The target was a KH type-2 domain-containing protein from Candidatus Lokiarchaeota archaeon; the sequence used may represent a single domain of it.

Target sequence: MYLENAEKKNFFQKITIKKQFSNIEIGLYQYFLNKTGFFPKNIIIYNDFIFFFVENENFFSIYRHLPSIRREIKKKKILIIRDEKSLVKLLFSFFPDIYIHDIKIEKNKASNEIQAIICILSFEERGIAIGKDGKYIKAVNDIFNNYIYLQNGKVSIKIKCNLVYLDR

Starting minibinder sequence: NEELEEIKEEFYDNADVVVYQAAKYIEKKKFNKEEKREFLYDDFDRLFLKYFKEYKDELQELIDELVKIKIDEAEEVIEFFRNQ

Backbone model:
């Protein structure tokens, strides 16, 4: 009973994105506005990735521009992320190209670390979620640990992509 | 009761997650209408209802309503991605 209530709280935990604005991102804000007609809520550049965080109501209007954005910004992998306010919804938003069967949230009381397990049904989709040489899942982990805050403060979050077997 | 109403709000707010993630899978598998219903019920159970099983009966009417609405929304999401 008590552990189930703690898991419910972690599963629906509210989050905020806290990021200081940089000069590099100013150019991308203007580009994105001119391209899509919408301001992004945030932009995070991590190695080969650019994450554009957008309002949920604008997602489909923005998403239709994604092929064009990708043609114009060829050196980077472009992600459109819904600016979700809960941990689980944000995790779903970071994996738009796969089917997520389940997300399991576990909290280690000793370390105060949260582990989020993304449950995936196929090797192919797990490969997509992890990205080439594991670069995507590493980027997602670093973004959550550097920029994502829970209501009661910053905690360590470890995100894993596990293959689950449902052959029944 | 206040707790139940908060839980219903969480279900409603999270229903979009089910649609976005399910739509591509439904299209890939070419599910017929009954297969879509069964998949969405299973998806809601696995992702959300399992955390609130003590309220299963109270939430069932809401889930029935959401599945009905979300079948149509899933088809709209599928059509959107086809046109990209």

The site combined helical aromatic residues (target F11, F12, F60, Y63 and F92), a loop bearing Y99, and the strand residues H101 and D102. Basic residues, including target K8, K14, R82 and K89, also lay within it. All structures and binding changes described here were computed, not measured.

## Round 1

The substitutions V17L and Y25V, both in binder helix 1, were expected to enhance affinity. L17 kept the contact with target F92 but lost K89, while the smaller V25 kept target Y99 but lost L121. Binder D43 newly rested against target Y99, and binder Y51 against target F12. A better fit of these neighbours may have contributed, although neither substitution was tested alone. The variant became the running best.

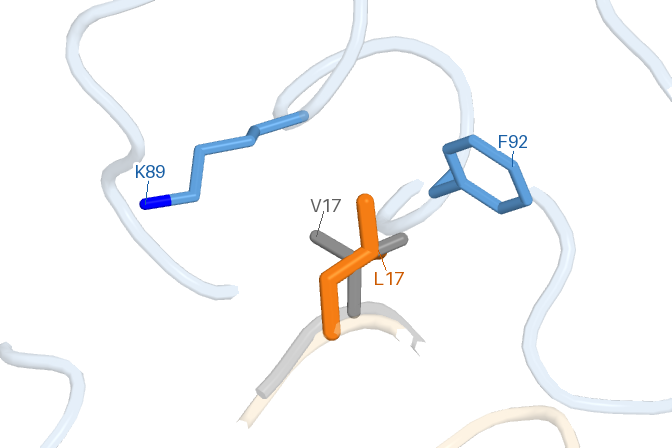
V17L is shown with target K89 and F92, with the old side chain in gray, the new one in orange and target residues in blue. These views use one predicted model apiece and draw its polar contacts as dashes; the description keeps to bonds found in a majority of the models.

## Round 2

L17S, Q21M and V77F together were predicted to diminish binding sharply. The variant could not be placed reliably on the target. Previously, binder L17 and Q21 had both touched target F92, Q21 had also met Y99, and binder V77 had met target F60. Serine offers little nonpolar surface and phenylalanine needs more room than valine, but the cause remained unresolved.

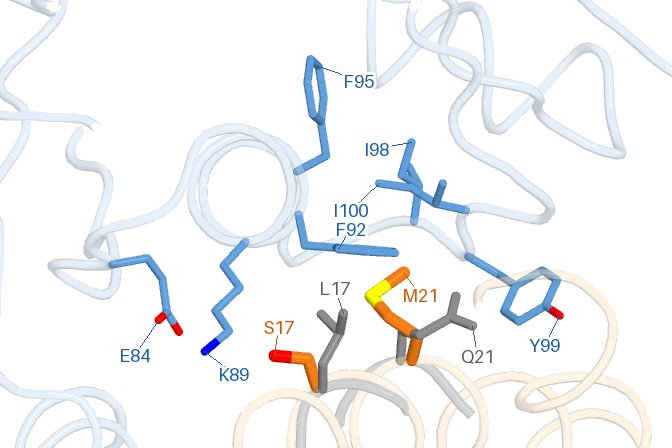
Q21M and L17S are shown with target residues including K89, F92 and Y99.

## Round 3

With Y20E alone, predicted binding was stronger. In helix 1, the tyrosine had lain against target F60 and R82. Glutamate retained the F60 contact and formed a salt bridge with R82, while binder K24 gained contacts with target I98 and Y99. The arginine was probably better served by an opposite charge than by a ring. E20 was carried forward in the running best.

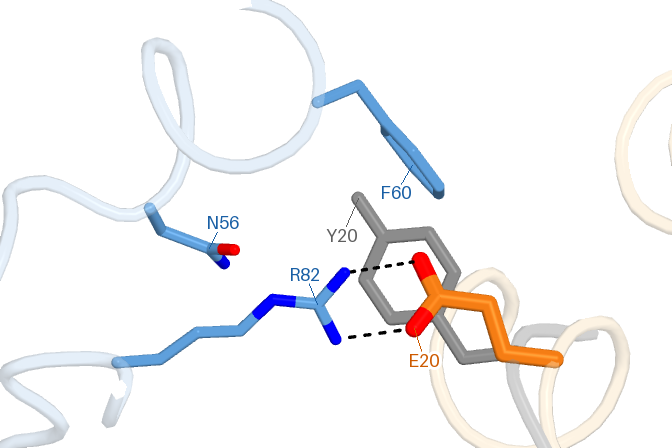
Y20E is shown with target N56, F60 and R82.

## Round 4

The predicted effect of E20Y, F39A and Y51H was strongly negative. Y20 met target F59 and F60 but gave up the R82 salt bridge. In helix 2, A39 no longer reached target Y99, and H51 touched only target F11, whereas tyrosine had also met E7, K8 and F12. Reversing the previous gain probably explained part of the decline; the other contributions could not be separated.

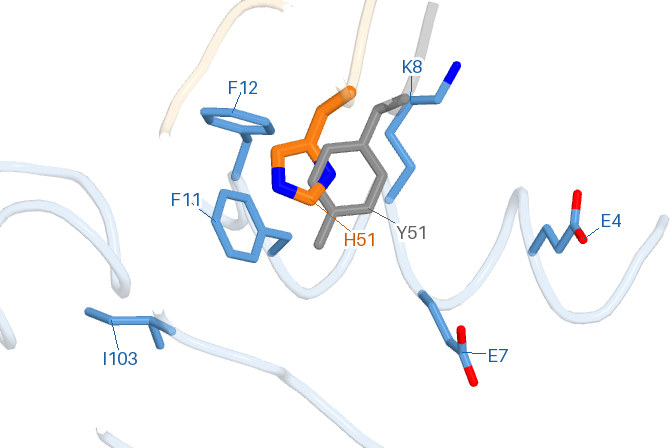
Y51H is shown with target residues including E7, K8, F11 and F12.

## Round 5

R46K and L47F, adjacent in helix 2, were expected to reduce affinity substantially. Lysine preserved the arginine's hydrogen bonds to target Y99 and H101 but lost its contact with D102. F47 touched target D102 as well as F92. Binder D43 no longer nestled against target Y99, and binder F48 lost target F11, suggesting that the pair disturbed the seating of the helix.

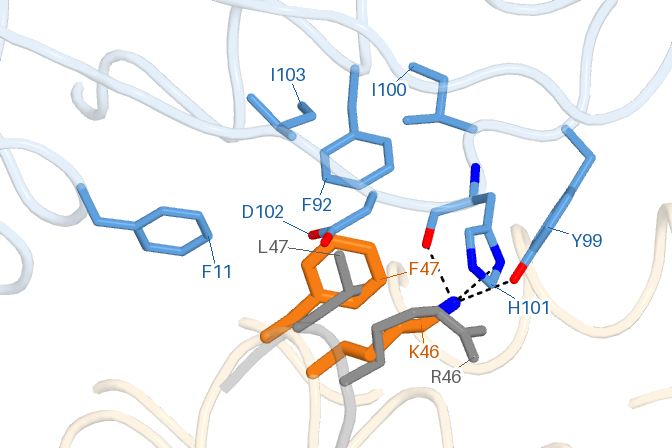
R46K and L47F are shown with target residues including F92, Y99, H101 and D102.

## Round 6

A variant carrying D42E, L47I and F48L in helix 2 was much less likely to bind, by the model. Position 42 had no stable target contact in either form, and I47 still met target F92. L48 kept target F11 but lost F12, and hydrogen bonds from binder D13 to target K89 and binder Y51 to target K8 disappeared. Leucine may have covered the two target rings less well than phenylalanine.

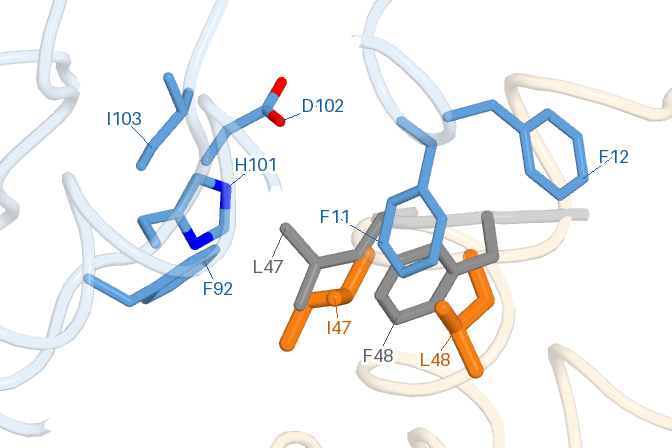
L47I and F48L are shown with target residues including F11, F12 and F92.

## Round 7

Predicted binding was far weaker with E20Q, K50Q and F52R. No dependable binding arrangement emerged. The glutamines removed the charges that had paired with target R82 and D102, respectively. Arginine replaced a binder loop ring that had rested against target K8 and F12, potentially bringing like charges together. Any of these changes could have contributed.

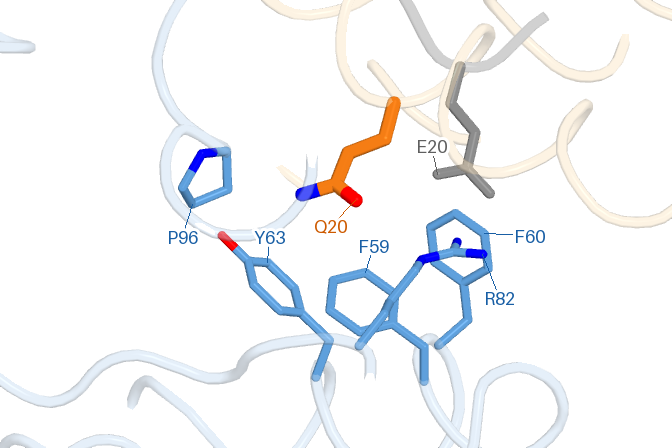
E20Q is shown with target residues including F60, Y63 and R82.

## Round 8

N14R and F81L were predicted to diminish binding greatly. The variant's position on the target was uncertain. Binder N14, in helix 1, had touched target K89, which an arginine might repel. Binder F81, in helix 3, had met target F60 and Y63, an aromatic patch that leucine might cover less fully.

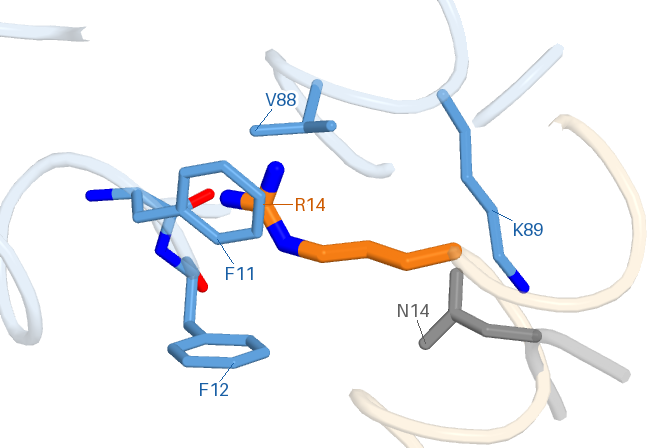
N14R is shown with target F11, F12, V88 and K89, with the variant laid onto the earlier design's pose.

## Round 9

For E20F, R46H and K50R, the predicted effect was markedly negative. F20 touched target F59, F60 and R82 but could not form a salt bridge. The shorter H46 kept hydrogen bonds to target H101 while losing Y99 and D102. R50 preserved the salt bridge to target D102, so the losses at positions 20 and 46 were the likelier causes.

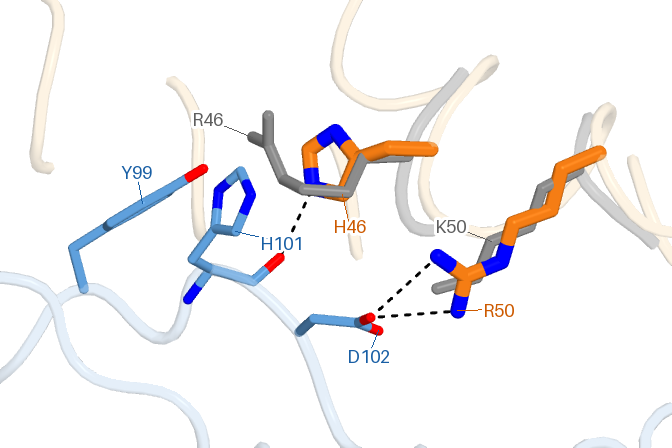
R46H and K50R are shown with target Y99, H101 and D102.

## Round 10

L17V, L47I and Y51N together were predicted to boost binding. The restored V17 met target K89 again, alongside F92. I47 only grazed the target, and N51 retained just target F11 from the tyrosine's broad footprint. However, binder F11 and N14 both gained contact with target F12, and N14 formed a hydrogen bond to target S86. The smaller residues at 17 and 51 may have let helix 1 settle closer, though no substitution was isolated. All three entered the running best.

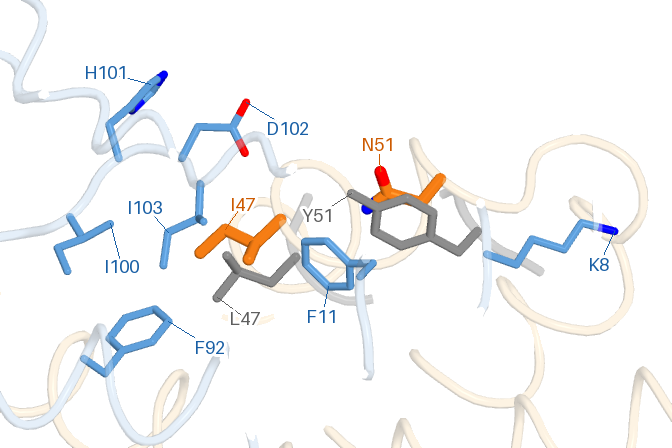
Y51N and L47I are shown with target residues including K8, F11 and F92.

## Round 11

N14M was expected to reduce affinity. Methionine touched target V88 and K89 but lost the asparagine's F12 contact and S86 hydrogen bond. Binder F48 also lost target F12, and binder K50 fitted less closely against target D102. A new salt bridge between binder D13 and target K89 apparently did not compensate.

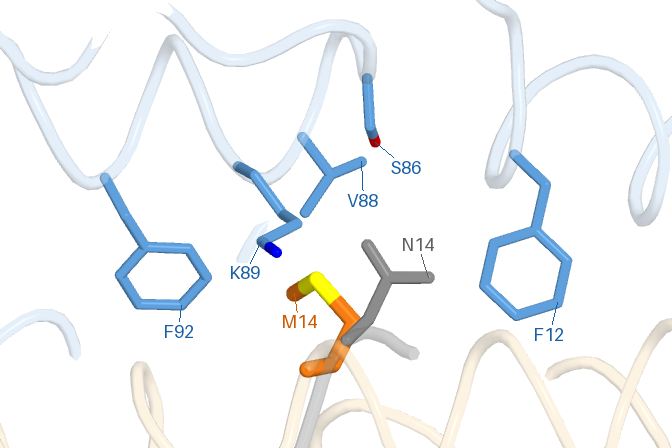
N14M is shown with target residues including F12, S86, V88 and K89.

## Round 12

Pairing N14M with D45K also left predicted binding weaker than for the running best. Position 45, in helix 2, made no lasting target contact before or after. This time M14 reached target F11 and F12 as well as V88 and K89, but the S86 hydrogen bond was again absent and binder F48 and K50 lost the same contacts. The two rounds suggested that a small polar side chain suited position 14 better than added nonpolar surface.

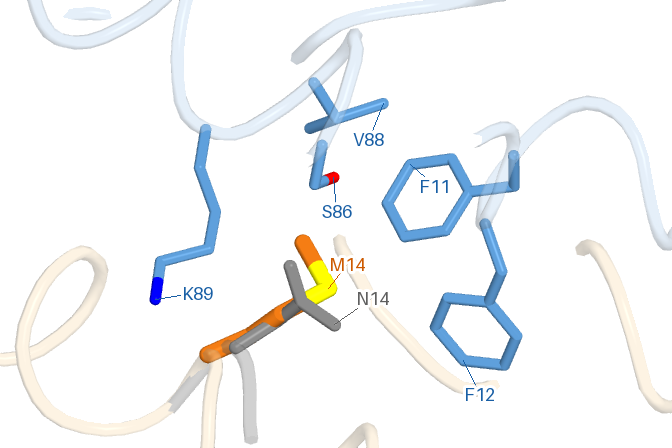
N14M is shown with target F11, F12, S86, V88 and K89.

## Round 13

With E20H, I47R and F52Y, the design was far less likely to bind, by the model. Its placement was too uncertain to assign contacts. Histidine removed the acidic partner of target R82, arginine put a long, charged side chain near target F11 and F92, and tyrosine added a hydroxyl near target K8 and F12. Their separate effects were unknown.

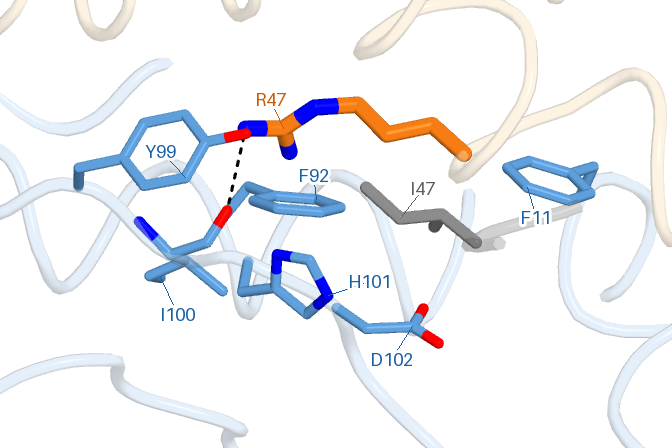
I47R is shown with target residues including F11, F92 and D102.

## Round 14

The predicted effect of E10L, in helix 1, was negative. Leucine maintained the contact with target F12 but lost the salt bridge to target K14. With no other contact changes, the missing charge pair was the most plausible explanation.

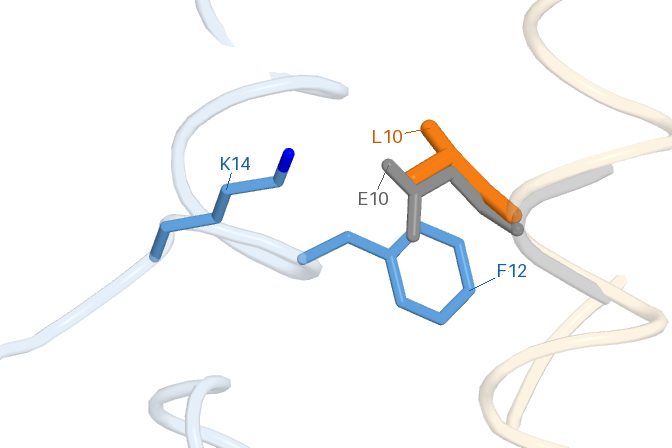
E10L is shown with target F12 and K14.

## Round 15

R46M and E54V were expected to reduce affinity severely. The model found no convincing way to seat the variant. Methionine lacked the polar group with which binder R46 had engaged target Y99 and H101. In the binder loop, valine removed an unfavorable approach to target E4, but also the charge that had paired with target K8. The lost polar interactions may have outweighed that relief.

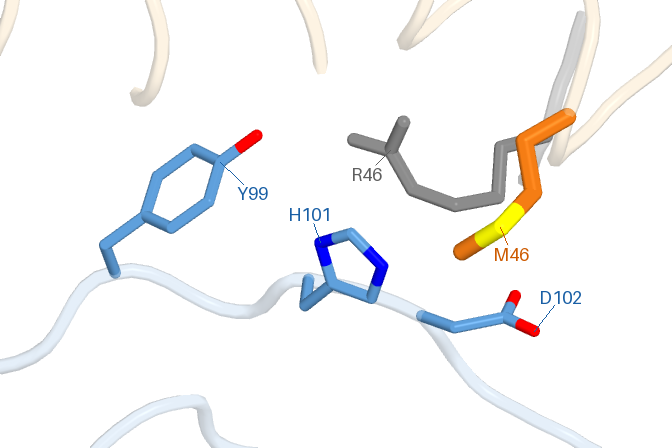
R46M is shown with target Y99, H101 and D102, with the variant laid onto the earlier design's pose.

## Round 16

E10F, Q21L and R46F made predicted binding much weaker. Again, no reliable complex was obtained. Each replaced a polar partner with a nonpolar one: binder E10 had paired with target K14, Q21 had hydrogen-bonded to the target I100 backbone, and R46 to target Y99 and H101. Hydrophobic surface probably could not replace these interactions.

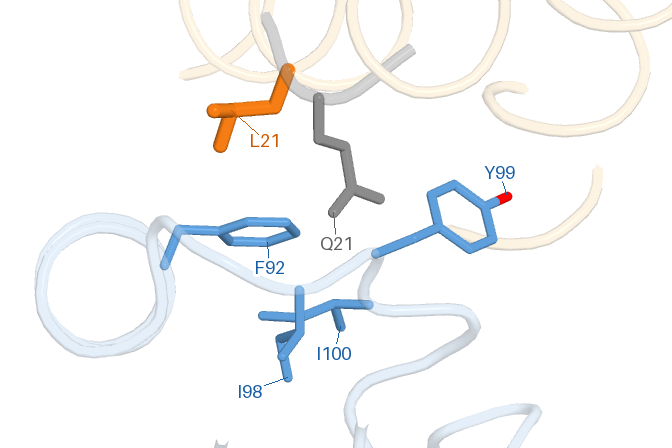
Q21L is shown with target F92, I98, Y99 and I100, with the variant laid onto the earlier design's pose.

## Final design and target preferences

The best design came from round 10 and differed from the start by Y20E, Y25V, L47I and Y51N. Its predicted binding was far stronger than that of the starting design, and its interface was modelled with confidence.

Final sequence: NEELEEIKEEFYDNADVVVEQAAKVIEKKKFNKEEKREFLYDDFDRIFLKNFKEYKDELQELIDELVKIKIDEAEEVIEFFRNQ

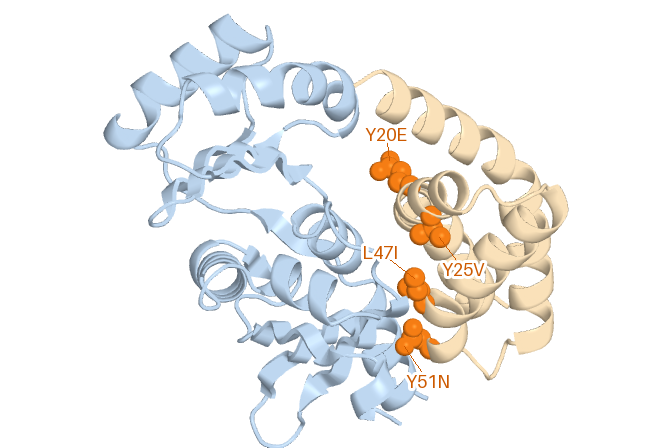
The whole final complex is shown with the target in pale blue, the binder in pale orange and the side chains that differ from the start as orange spheres.

The predictions favored acidic residues at binder positions 10 and 20, facing target K14 and R82, and asparagine at 14, beside target S86. Single substitutions supported each of these preferences.

Less directly, the predictions favored binder R46 against target Y99, H101 and D102, glutamine at 21 for the target I100 backbone, and a positive charge at 50 for target D102. Binder F39 covered target Y99, F48 and F52 met the target's F11/F12 patch, and F80 and F81 covered target F60 and Y63. Compact residues sufficed at binder positions 17, 25 and 51.

The predictions disfavored exchanging salt bridges or hydrogen bonds for hydrophobic bulk. Variants that shrank binder F39, F48 or F81, or placed arginine at 14, 47 or 52, also fared poorly, although each carried other substitutions.